Side-chain swaps in a minibinder against a type III secretion needle subunit

The target is an EscF/YscF/HrpA family protein from Hyphomicrobiales, the major subunit of a type III secretion needle.

Target sequence: MDFGSITSSIGQSVAQSERNVRERMATMNPDDTVDQLRFQLSMSKHTTLLNLNSTIIKAVHDALNGIIRNIA

Starting binder: SKTLEETLLEIIEVALAGVATLDEVEAEIEEVVEAEDDDEIEEKKVRKLMKKHNKVVRRNQNEFNRRTKIIVDTFLKDLAAELKEADDD

The predicted pose of the binder on its target:
Amino acid sequence: MDFGSITSSIGQSVAQSERNVRERMATMNPDDTVDQLRFQLSMSKHTTLLNLNSTIIKAVHDALNGIIRNIA
Amino acid sequence: SKTLEETLLEIIEVALAGVATLDEVEAEIEEVVEAEDDDEIEEKKVRKLMKKHNKVVRRNQNEFNRRTKIIVDTFLKDLAAELKEADDD
């Protein structure tokens, strides 16, 4: 398993969660409390995946910088 | 010793475990919603379900951040030790 496969998997999850939000927004009845709840769950999942992706990118950056400092 | 790729894979595994936990909470919420299927679910109950969900989200993010820092720090500590050993050749 390589780095490209790892980052691609998270990116695909982010893209899928975005599609889910768009579908819920397009089909929801904004006056229906259950539809509001389900939309908020979809938004929250999308936001969570964005935060995980951002944290992974930062971790990569920190690891690479740490490697450079150790060999310089 | 762990490679960079192995280290990043470990971080991804932690992230995926967090997503699985979130999916479990969402499934639990769906069960409650479906159990009250003939009804207008009270707004108070919706707010309680959403508050429970948000608490799990916050805990997962905090735990992920904490574990990720430890994983990276451990990798760099081990790398530094290996480079020191090689220098003594």

The site is a long, mostly helical surface, where hydrophobic target residues such as I6, L41, L52, I56 and I67 lie among polar ones such as R38, Q40 and K45. The 89-residue binder lays two helices along it.

The structures and binding changes described for each variant are computed, not measured. Each trial makes one or more swaps in the reference, the best binder so far, and is compared with it.

1. T68Y replaces a helix 2 threonine resting on target T55. With it in place, the binder is predicted to bind about as well. The tyrosine adds hydrogen bonds to target D62 and the A59 backbone, but contacts shift elsewhere, perhaps offsetting them. The reference stays.

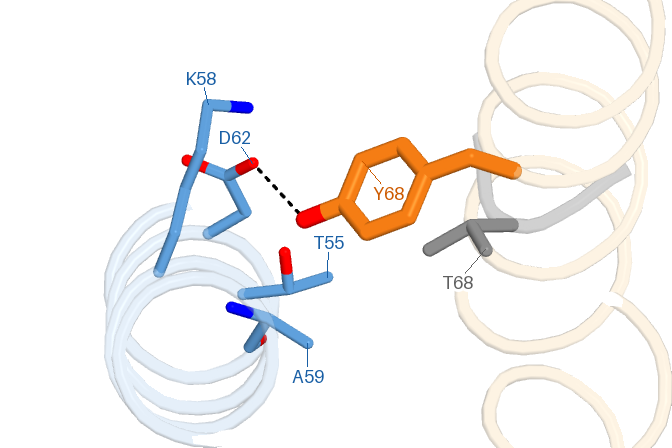
T68Y beside target T55, K58, A59 and D62, with the old side chain gray, the new one orange and target residues blue. Here and below, any dashes link polar atoms that lie close in one sampled model; the text goes by what most predictions agree on, which may be fewer bonds.

2. I12R changes a helix 1 isoleucine touching target I6, I10 and I56. On this prediction, binding would be little different, so I12 stays. Arginine keeps only the I6 contact, while binder A15 picks up the other two, which may compensate.

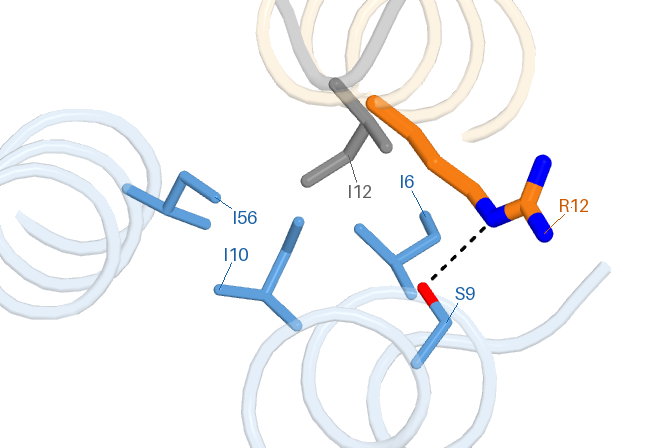
I12R with target I6, S9, I10 and I56.

3. V19L lengthens a helix 1 valine that grazes target K45, L49 and L52. The predicted consequence is strengthened binding. Leucine settles against target L49 and L52, and binder Q61 gains a hydrogen bond to target T48. The extra reach probably fills a hydrophobic gap. This variant becomes the reference.

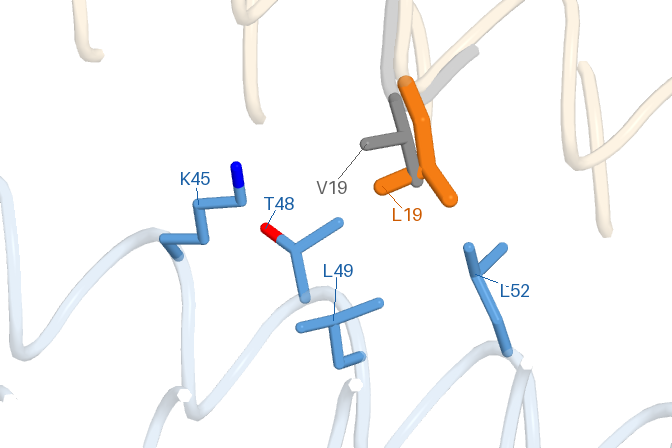
V19L with target K45, T48, L49 and L52.

4. N65S shortens a helix 2 asparagine hydrogen-bonded to target T55. Computed affinity turns out essentially unchanged, and N65 stays. Serine makes no lasting contact, suggesting the bond is worth little, as is common where water can substitute.

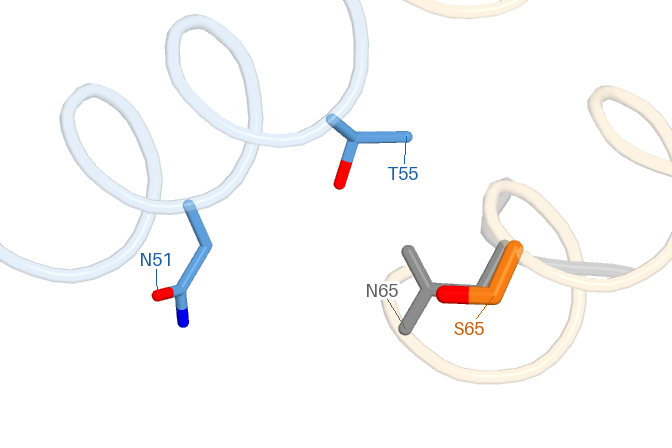
N65S with target N51 and T55.

5. L9I/L19A/I29T alters helix 1, where L9 brushes target M1 and I6, L19 meets target L49 and L52, and I29 meets target L37 and L41. For this variant, predicted binding strength shrinks sharply. I9 rests on target F3 and I6, but A19 loses steady contact and T29 keeps only target L41. Lost hydrophobic packing is a likely cause, though no swap is isolated. The reference stands.

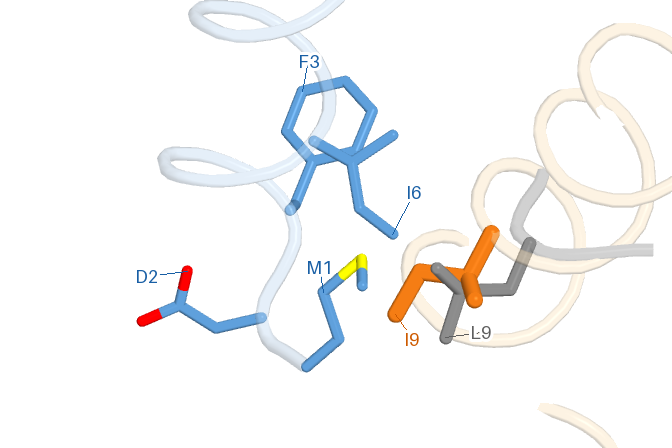
L9I with target M1, D2, F3 and I6.

6. L9W enlarges the leucine that brushes target M1 and I6. With tryptophan in place, the binder is expected to bind much the same. The ring lies more fully against both, while binder Q61 loses its bond to target T48. The position seems tolerant, and L9 stays.

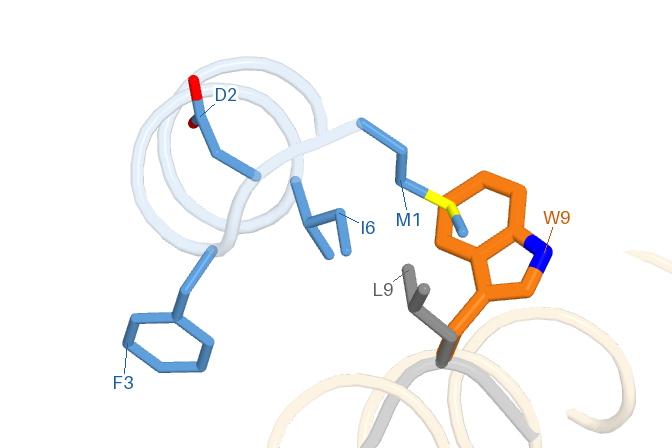
L9W with target M1, D2, F3 and I6.

7. L8R/F75I/L79A changes helix 1's L8, against target F3 and V60, and helix 2's F75 and L79, both against target I67. On this prediction, binding would be much weaker. R8 loses target F3, and the smaller helix 2 residues only skim the surface. A charge amid hydrophobic groups and thinner cover of target I67 could both contribute. None is kept.

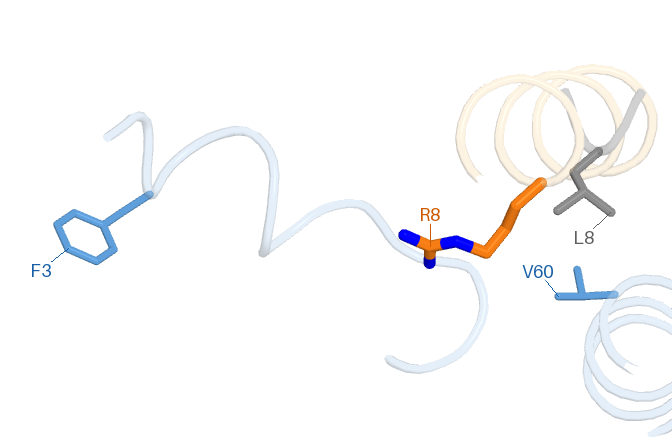
L8R with target F3 and V60.

8. E26A/M50A/Q61H spans both helices. E26 grazes target L41 and K45, M50 lies on target L37, Q40 and L41, and Q61 hydrogen-bonds to target T48. The modelled consequence is stronger binding. A26 now rests on target L41, the A50 backbone and binder H53 hydrogen-bond to target Q40, and H61 bonds to target N51. Smaller side chains may let the helices seat better, but credit cannot be divided. All three enter the reference.

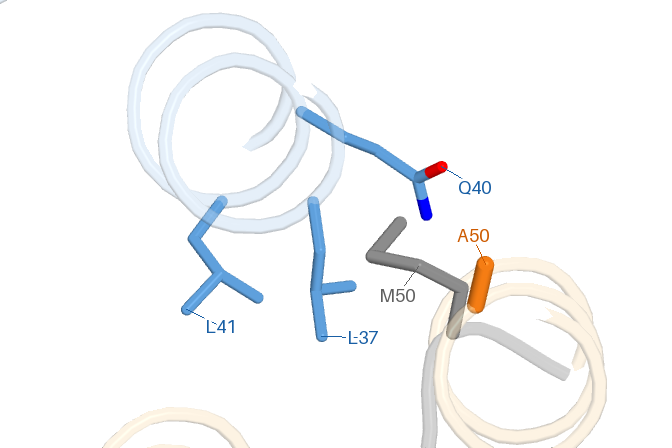
M50A with target L37, Q40 and L41.

9. A26T replaces the helix 1 alanine touching target L41. Predicted affinity turns out about the same, so A26 stays. Threonine holds that contact, apparently with room to spare, although binder E30 loses its salt bridge to target R38.

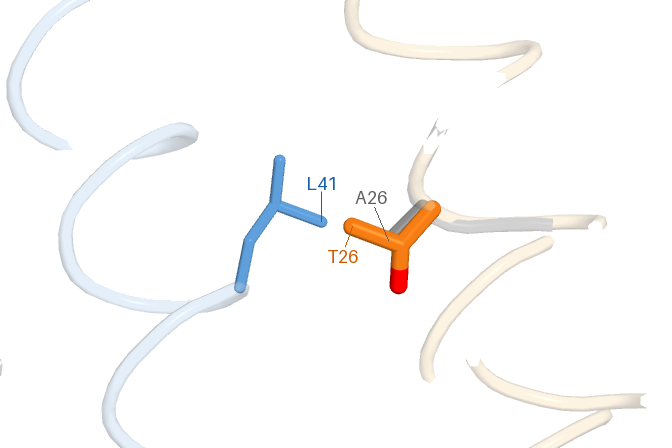
A26T with target L41.

10. D87L replaces an aspartate near the end of helix 2 that has no stable target contact. For this variant, predicted binding strength grows. Leucine only brushes target N70, while distant contacts rearrange: binder L4 and L8 gain some, and L9 and I12 lose some. The local contacts do not explain the gain, though leucine's greater helix propensity might. L87 joins the reference.

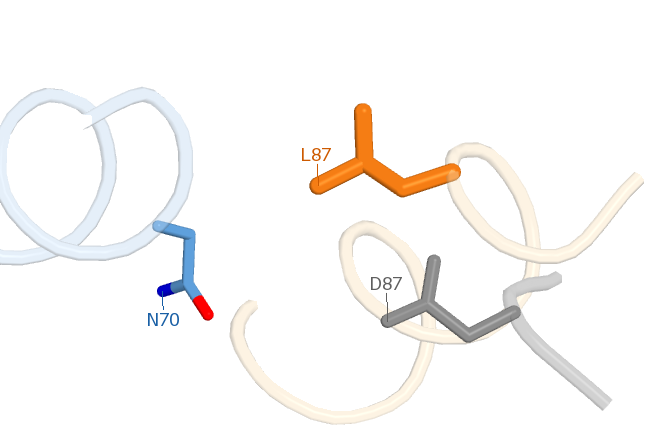
D87L near target N70, with the old binder laid onto the new pose.

11. A15R changes a helix 1 alanine facing target L52. With arginine in place, the binder is predicted to bind less well. It reaches target T48 as well as L52, but binder F64 loses contact with target N51. A long, charged side chain probably fits poorly beside the target's leucine. A15 stays.

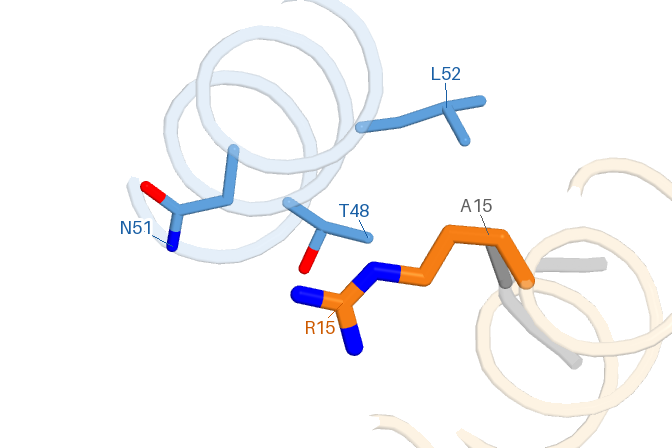
A15R with target T48, N51 and L52.

12. L19I reshapes the leucine that now touches target K45, T48 and L49. On this prediction, binding would hardly differ. Isoleucine retains the last two contacts, suggesting that a hydrophobic side chain of equal size serves as well. The reference keeps L19.

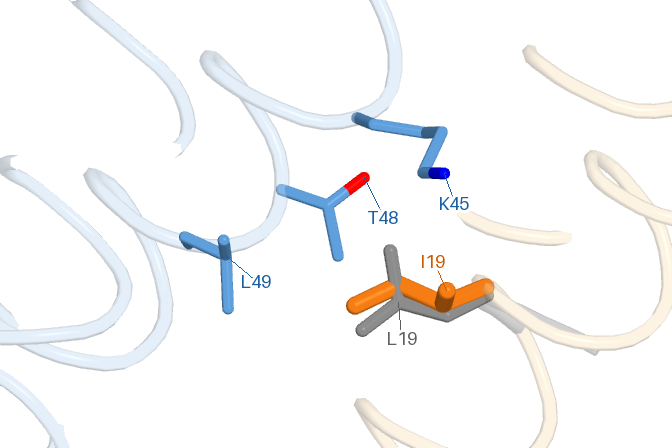
L19I with target K45, T48 and L49.

13. H53Y replaces a helix 2 histidine that lies against target L37, Q40 and L41 and hydrogen-bonds to S44. The computed consequence is preserved binding. Tyrosine keeps these contacts and adds a bond to the target Q40 backbone. Either polar ring seems able to do the job, and H53 stays.

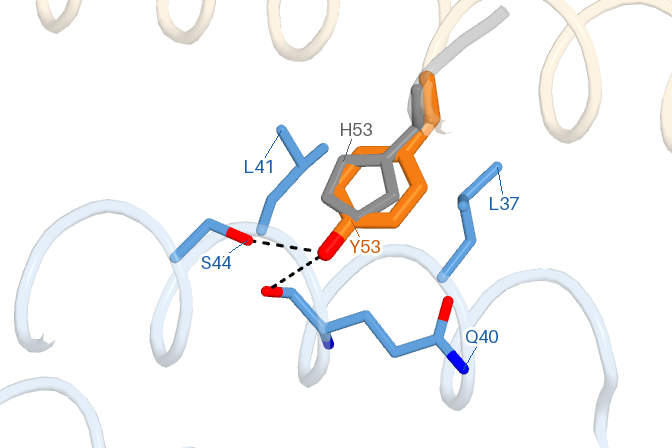
H53Y with target L37, Q40, L41 and S44.

14. A15E/L19V/L79K changes A15, on target L52; L19, on target K45, T48 and L49; and L79, now just skimming target A63 and I67. Predicted affinity turns out far lower. E15 meets target T48 and L52, V19 loses target L49, and K79 grazes target I67. Trials 3 and 11 make positions 19 and 15 plausible causes, without excluding 79. The reference stands.

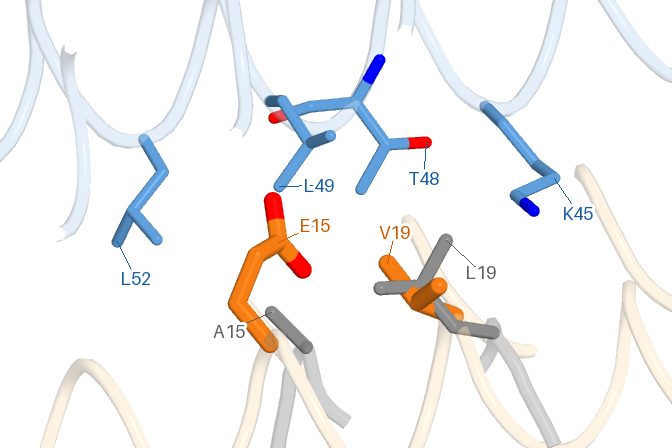
L19V and A15E with target K45, T48, L49 and L52.

15. A50F enlarges a helix 2 alanine in light contact with target L37. For this variant, modelled binding strength shrinks greatly. The ring presses on target L37, Q40 and L41, but the binder shifts, and its L4 and L8 lose contacts. The bulk probably levers it out of position. A50 stays.

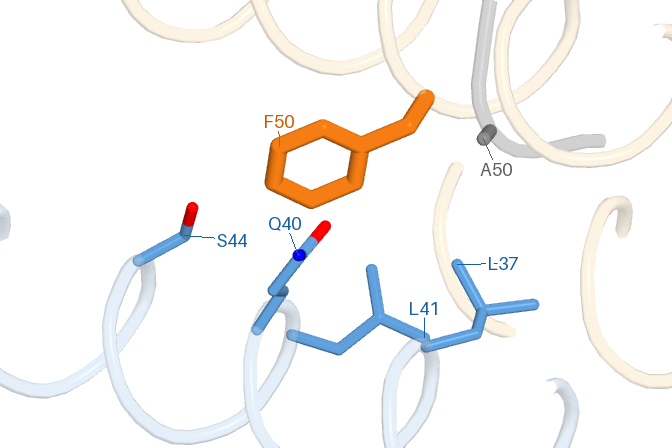
A50F with target L37, Q40, L41 and S44.

16. E5D shortens a helix 1 glutamate that touches target M1 and hydrogen-bonds to its backbone. With aspartate in place, the binder is expected to bind about equally well. D5 meets target M1, D2 and I6 and bonds to the F3 backbone, seemingly an even trade. E5 stays.

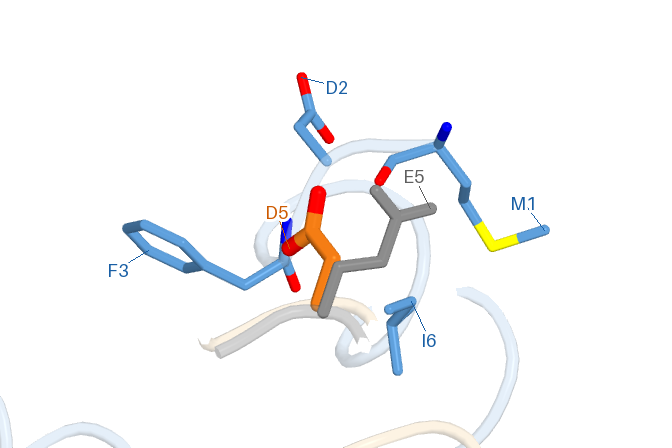
E5D with target M1, D2, F3 and I6.

17. E5K reverses the charge of the same glutamate on target M1. On this prediction, binding would again be much the same. Lysine loses the hydrogen bond and only grazes target M1 and I6, suggesting that this position contributes little. The swap is not kept.

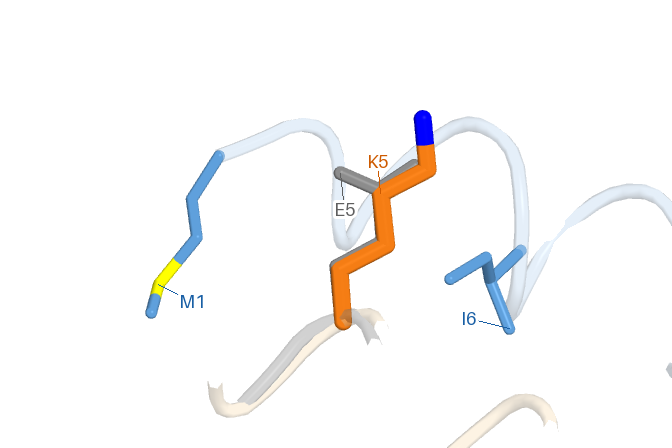
E5K with target M1 and I6.

18. A26I/V57N/K84N alters one helix 1 and two helix 2 residues, lightly touching target L41, S44 and N70 respectively. The predicted consequence is preserved binding. I26 leans on target L41, N57 hydrogen-bonds to target S44, and N84 remains peripheral. The effects may be small or may cancel, and the reference stands.

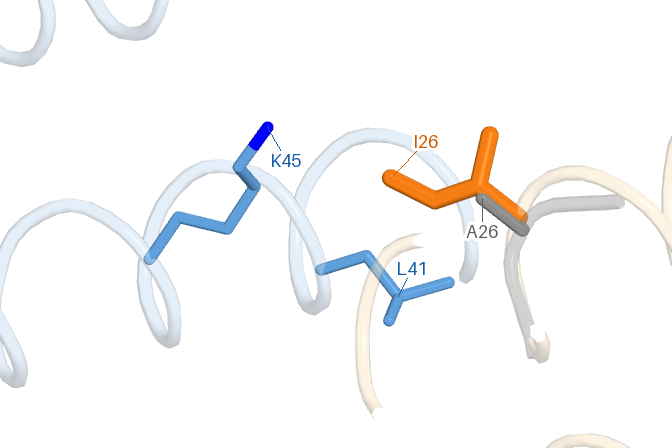
A26I with target L41 and K45.

The best design carries V19L/E26A/M50A/Q61H/D87L. It is predicted to bind far better than the start, with a confidently modelled interface.

Final binder: SKTLEETLLEIIEVALAGLATLDEVAAEIEEVVEAEDDDEIEEKKVRKLAKKHNKVVRRNHNEFNRRTKIIVDTFLKDLAAELKEALDD

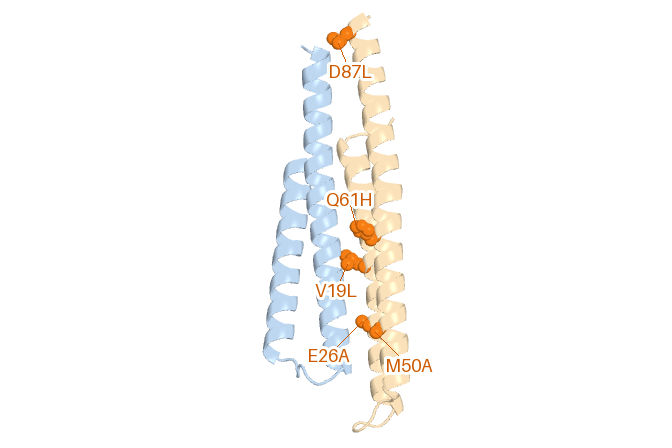
The final complex, with the target pale blue, the binder pale orange and side chains that differ from the start as orange spheres.

The predictions favor a long hydrophobic binding face. On helix 1, binder L4, L8, I11 and I12 cover the patch around target F3, I6, I10 and I56, while binder L22, V25 and I29 surround target L41. On helix 2, F64 meets target L52 and L83 meets target I67. Binder D23 and E30 add salt bridges to target K45 and R38. Most of these roles are read from the structure rather than from single swaps.

The clearest preferences are for leucine or isoleucine at binder position 19, reaching target L49, and for alanine at 15 and 50. Histidine or tyrosine suits 53, and leucine is favored over aspartate at 87. A26 and H61 are supported only as part of a group, while positions 5, 9, 12, 26, 65 and 68 tolerate the single swaps tried.

The predictions argue against arginine at 15, a bulky ring at 50, a shorter side chain at 19, and charging position 8 while trimming 75 and 79. Added hydrogen bonds alone bring no clear predicted gain, so matching side-chain size to the available space appears to matter more.